The target is a RidA family protein from Candidatus Bathyarchaeota archaeon.

Target sequence: MRKRYYIRPGMEKYPFSSAVKAGDYIFVSGTAALEDEQGNKLTTVEEQTHEIMRQFRESLDQYGASMDDIVKVSVYIAEQDQWDDMNTVYRSYFGDNLPARVTCVAGLAISGFLVEMDCIAYKP

Starting nanobody, numbered sequentially along the chain: EVQLVESGGGVVQPGGSLRLSCAASGFTSGLDYAYWYRQAAGIERELIASIIRRDRTYYVDSVKGRFTISRDNSENTMYLQMNSLRAEDTGLYYCAAFDGAEVKKGIFKLYWGQGTLVTVSS

All structures and binding outcomes here are computed predictions, not measurements.

## Design 1: F98V and F108D

If F98V and F108D were made together, binding would probably be severely compromised. In the starting binder, Phe98 rests against the target's Thr88 and Arg91, while Phe108 covers target Trp83, Asp84, Asn87 and Thr88. The variant cannot be placed reliably, perhaps because it loses both rings and brings a negative charge toward Asp84.

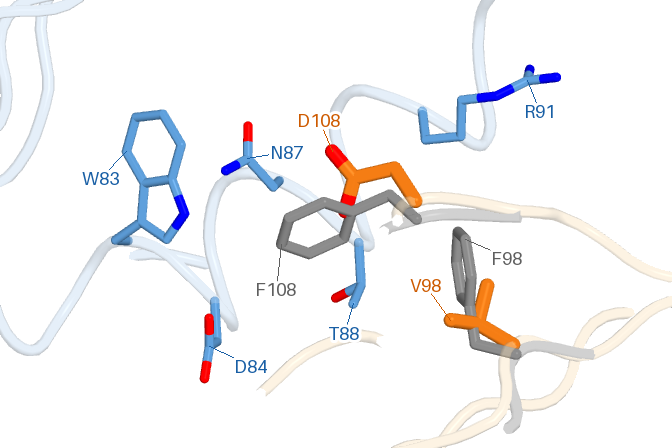
F108D and F98V overlaid on the earlier pose, with old side chains in gray, new ones in orange, and target Trp83, Asp84, Asn87, Thr88 and Arg91 in blue. Here and below, any dashes link polar atoms that lie close in one sampled model; some don't hold up in repeat predictions, and the text doesn't count them.

## Design 2: R53K

For R53K, predicted binding is about unchanged. Lysine keeps the salt bridge that arginine makes with target Asp85, suggesting that either positive side chain can serve. The starting sequence remains the incumbent, the best design so far.

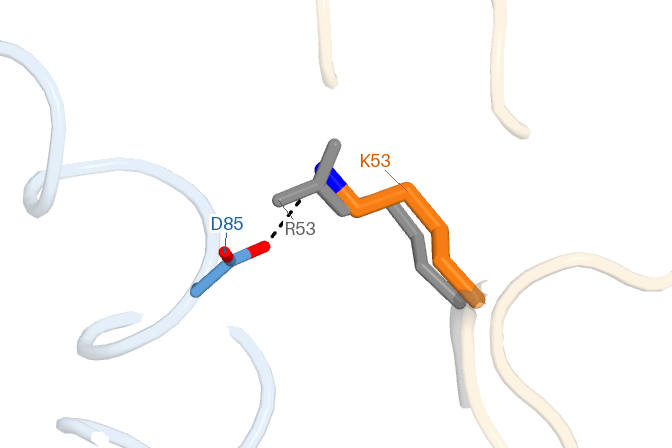
R53K beside target Asp85.

## Design 3: Y33N and K104Y

The prediction places Y33N with K104Y far below the incumbent. Binder Tyr33 hydrogen-bonds to target Asp85 and leans on Thr88, whereas binder Lys104 only grazes target Asp84. No dependable complex emerges for the variant. Losing the better-connected tyrosine may matter more, but neither substitution is tested alone.

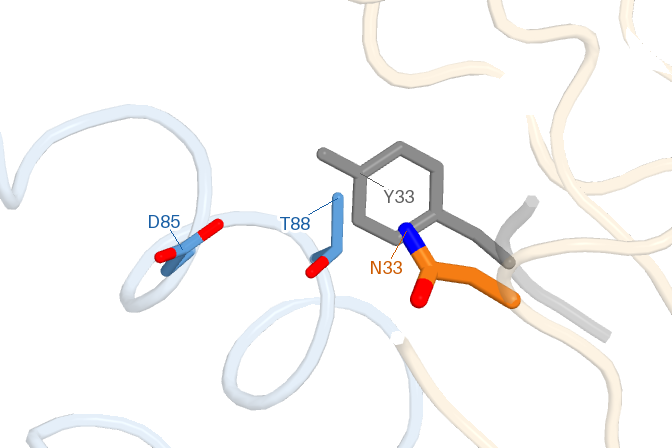
Y33N near target Asp85 and Thr88.

## Design 4: F108T

With F108T alone, binding is expected to be much weaker. The binder gives up the ring spanning target Trp83, Asp84, Asn87 and Thr88, and its placement becomes uncertain. Threonine is probably too short to cover this helical patch.

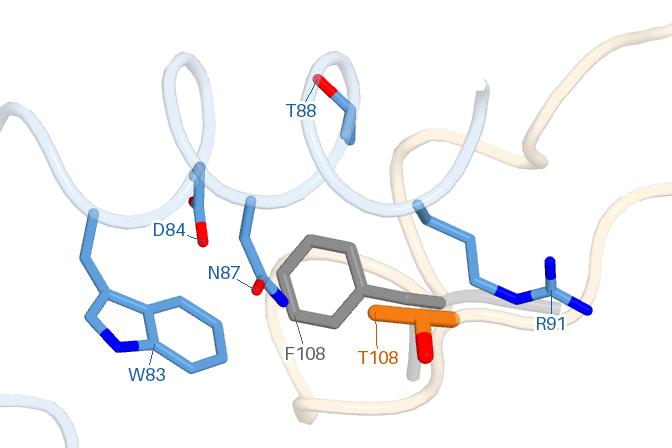
F108T facing target Trp83, Asp84, Asn87, Thr88 and Arg91.

## Design 5: I52L

For I52L, the predicted verdict is improved binding. Both side chains lie against target Glu46, so the contacts do not explain the gain, though leucine's different branching may fit more comfortably. Leu52 is carried forward in the new incumbent.

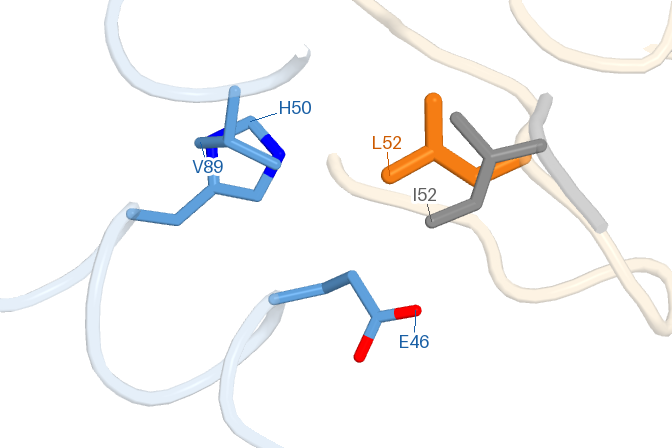
I52L among target Glu46, His50 and Val89.

## Design 6: R53K and L110Y

Modelling puts R53K with L110Y far behind the incumbent. Beforehand, binder Arg53 pairs with target Asp85 and binder Leu110 just brushes target Ser92; afterward, there is no trustworthy pose. Since R53K was tolerated in the starting sequence, suspicion falls on the bulkier Tyr110.

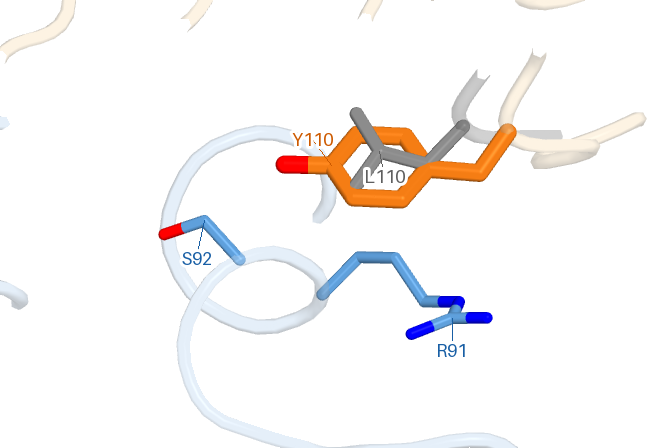
L110Y beside target Arg91 and Ser92.

## Design 7: F108L

Making F108L would probably weaken binding. The incumbent's Phe108 contacts target Asp84, Asn87 and Thr88, and leucine retains only Asn87. Being hydrophobic is apparently not enough here, and the breadth of a flat ring seems to count.

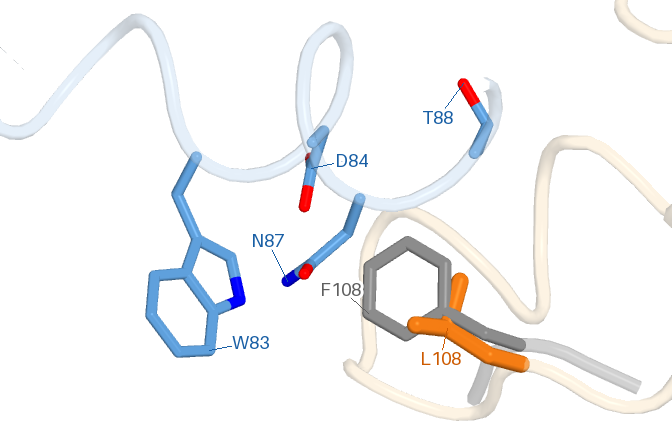
F108L with target Trp83, Asp84, Asn87 and Thr88.

## Design 8: F108Y and K109Y

For F108Y with K109Y, the computed call is weaker binding. Binder Tyr108 keeps phenylalanine's contacts and adds hydrogen bonds to target Trp83, Asp84 and Asn87. Binder position 109 makes no lasting target contact as either residue. The contacts leave the drop unexplained, although an indirect effect of K109Y on the CDR3 loop is possible.

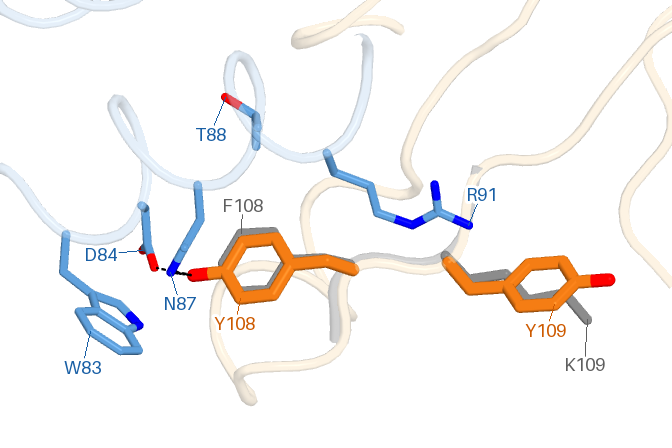
F108Y and K109Y, shown with target Trp83, Asp84, Asn87, Thr88 and Arg91.

## Design 9: Y35K and R53P

Y35K with R53P is predicted to land far below the incumbent. The pair removes binder Tyr35, which hydrogen-bonds to the backbone of target Thr88 and touches Ser92, along with the salt bridge to target Asp85. Proline may also distort CDR2. With no reliable pose for the variant, these costs cannot be separated.

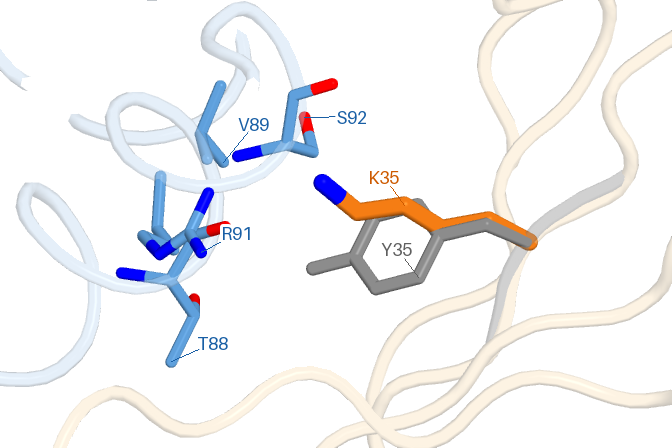
Y35K overlaid on the earlier pose, near target Thr88, Val89, Arg91 and Ser92.

## Design 10: L52I and Y58M

If L52I and Y58M were introduced, binding would probably suffer badly. Binder Leu52 sits against target Glu46, and binder Tyr58 against target His50, but the variant finds no convincing arrangement. Returning to isoleucine undoes an earlier gain, and replacing a ring with flexible methionine plausibly adds to the loss.

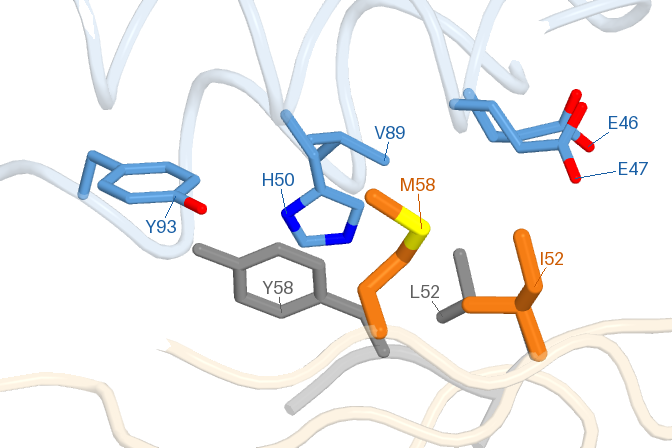
Y58M and L52I around target Glu46, Glu47, His50, Val89 and Tyr93.

## Design 11: R56K and V103I

The forecast for R56K with V103I is weakened binding. Binder Arg56 lies along target Thr44 and forms a salt bridge with Glu46, and lysine sustains neither interaction. Binder Ile103 keeps valine's contacts with target Asp84 and Thr88. The likelier cost is therefore at position 56, where arginine's reach may matter as well as its charge.

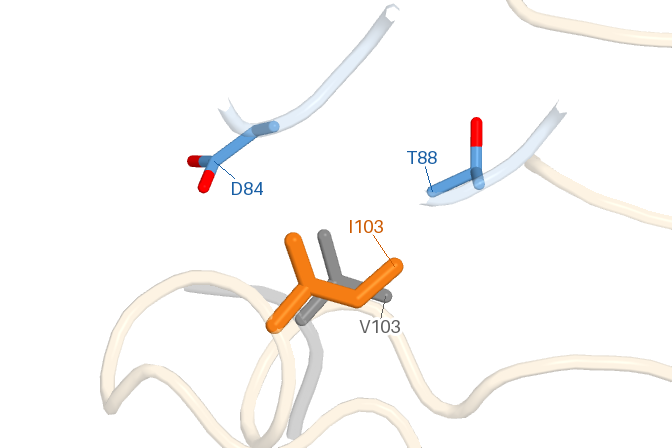
V103I next to target Asp84 and Thr88.

## Design 12: F98Q and F108Y

The calculation places F98Q with F108Y above the incumbent. Binder Gln98 gives up phenylalanine's contact with target Arg91 but stays against Thr88 and hydrogen-bonds to its backbone. Binder Tyr108 still covers target Asp84 and Asn87, trades Thr88 for Arg91, and adds hydrogen bonds to Trp83 and Asp84. Elsewhere, binder Glu44 gains a hydrogen bond to target Ser66.

This polar patch seems to welcome hydrogen-bonding groups when a ring remains at binder position 108. Neither substitution can claim the credit alone, and both join Leu52 in the new incumbent.

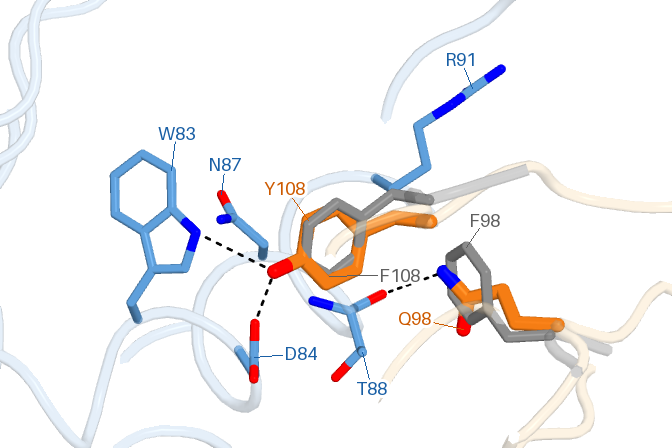
F108Y and F98Q against target Trp83, Asp84, Asn87, Thr88 and Arg91.

## Design 13: L52H

With L52H, binding is expected to improve greatly. Histidine preserves the contact with target Glu46 and adds a hydrogen bond to target His50, although the bond from binder Glu44 to target Ser66 disappears. A compact polar ring can both fill space and hydrogen-bond, which likely suits these neighbors better than leucine does. His52 enters the incumbent alongside Gln98 and Tyr108.

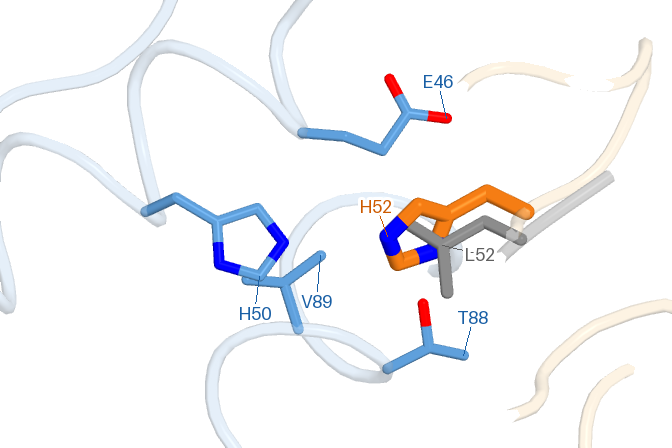
L52H among target Glu46, His50, Thr88 and Val89.

## Design 14: R56S and V103Y

For R56S with V103Y, predicted binding is weaker than the incumbent's. Binder Ser56 loses the salt bridge to target Glu46 and only skims Thr44 and Glu47. Binder Tyr103 exchanges valine's close fit for glancing contacts with target Asp84, Asp85 and Thr88. New hydrogen bonds from binder Tyr33 to target Glu46 and Asp85 apparently cannot compensate.

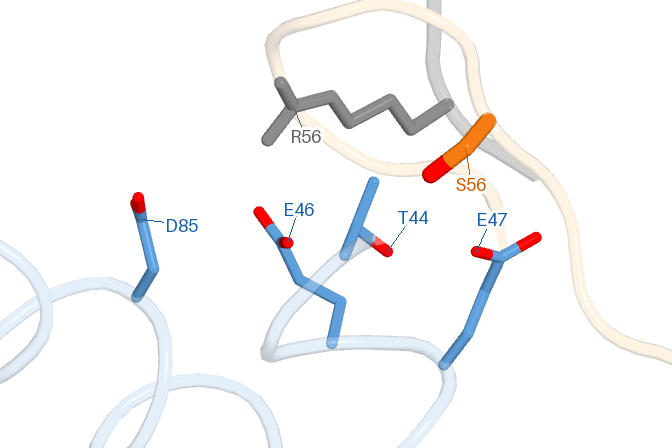
R56S with target Thr44, Glu46, Glu47 and Asp85.

## Design 15: V103N and Y108N

Modelling ranks V103N with Y108N far beneath the incumbent. Both asparagines hydrogen-bond to target Thr88, but binder position 103 loses target Asp84, and position 108 loses both Trp83 and Asp84. Binder Gln98 also stops nestling against Thr88, while binder Tyr33 gains bonds to target Glu46 and Asp85. Hydrogen bonds seem a poor replacement for the lost surface coverage.

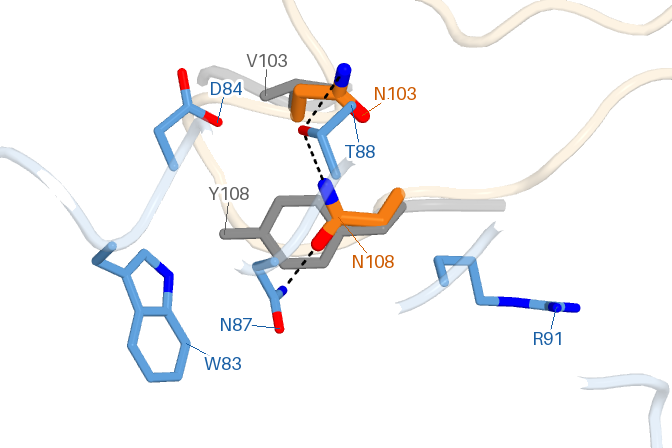
Y108N and V103N facing target Trp83, Asp84, Asn87, Thr88 and Arg91.

## Design 16: Y33T and V103K

Introducing Y33T and V103K would probably weaken binding sharply. Both positions still touch target Thr88, and binder Lys103 adds a hydrogen bond there and replaces valine's packing against target Asp84 with a salt bridge.

The trouble may lie in rearranged CDR2 contacts. Binder His52 leaves target His50 to bond with Glu46 and Asp85, binder Arg53 gains a salt bridge to target Asp84, and binder Arg56 loses target Thr44.

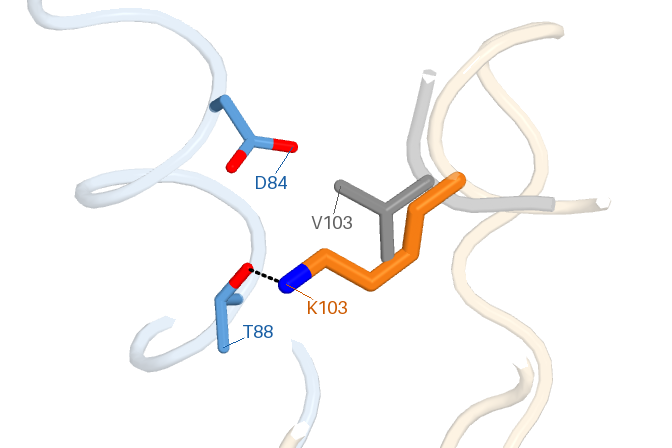
V103K beside target Asp84 and Thr88.

## Design 17: Y58L and Y108N

The computed call for Y58L with Y108N is much weaker binding. The binder loses one ring against target His50 and another that engages target Trp83, Asp84, Asn87, Thr88 and Arg91. No credible pose results, consistent with earlier variants lacking either ring.

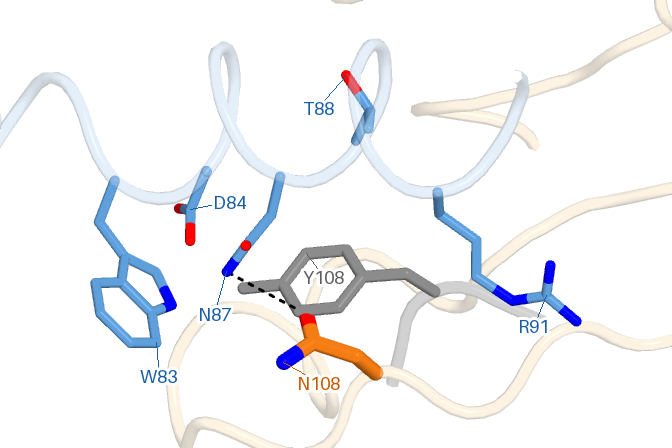
Y108N near target Trp83, Asp84, Asn87, Thr88 and Arg91.

## What this target wants

The best of the series is design 13, which differs from the start by I52H, F98Q and F108Y. It is predicted to bind far better, with a confidently modelled interface.

Final sequence: EVQLVESGGGVVQPGGSLRLSCAASGFTSGLDYAYWYRQAAGIERELIASIHRRDRTYYVDSVKGRFTISRDNSENTMYLQMNSLRAEDTGLYYCAAQDGAEVKKGIYKLYWGQGTLVTVSS

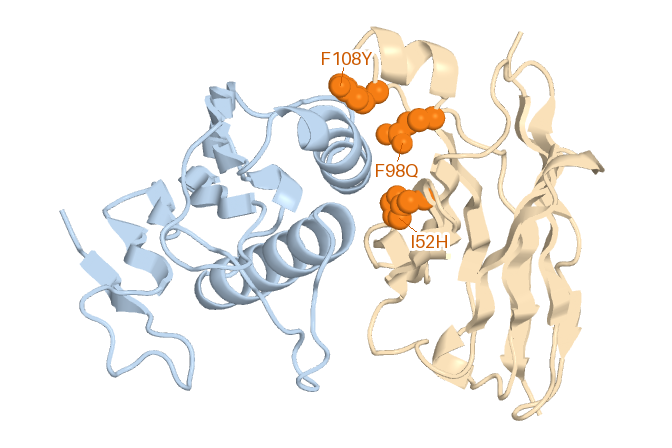
The whole final complex, with the target in pale blue, the binder in pale orange and side chains that differ from the start as orange spheres.

Along the target helix bearing Trp83 through Arg91, the predictions favor broad coverage combined with hydrogen bonds. Binder position 108 does best with an aromatic ring, particularly tyrosine paired with Gln98. Compact Val103 fits against target Asp84 and Thr88, though its alternatives appear only in double substitutions. Binder Tyr33, Tyr35 and Tyr37 complete the coverage of target Thr88 and Ser92.

In the binder's CDR2, the predictions favor histidine at 52 and tyrosine at 58, both meeting target His50. They also favor a positive charge at binder position 53 for target Asp85, and arginine at 56 for target Glu46.

The clearest thing to avoid is a small or nonaromatic residue at binder position 108. Paired substitutions also caution against removing the binder's interface tyrosines, shortening Arg56 or enlarging Leu110. Extra polar contacts look most useful when the surrounding packing survives.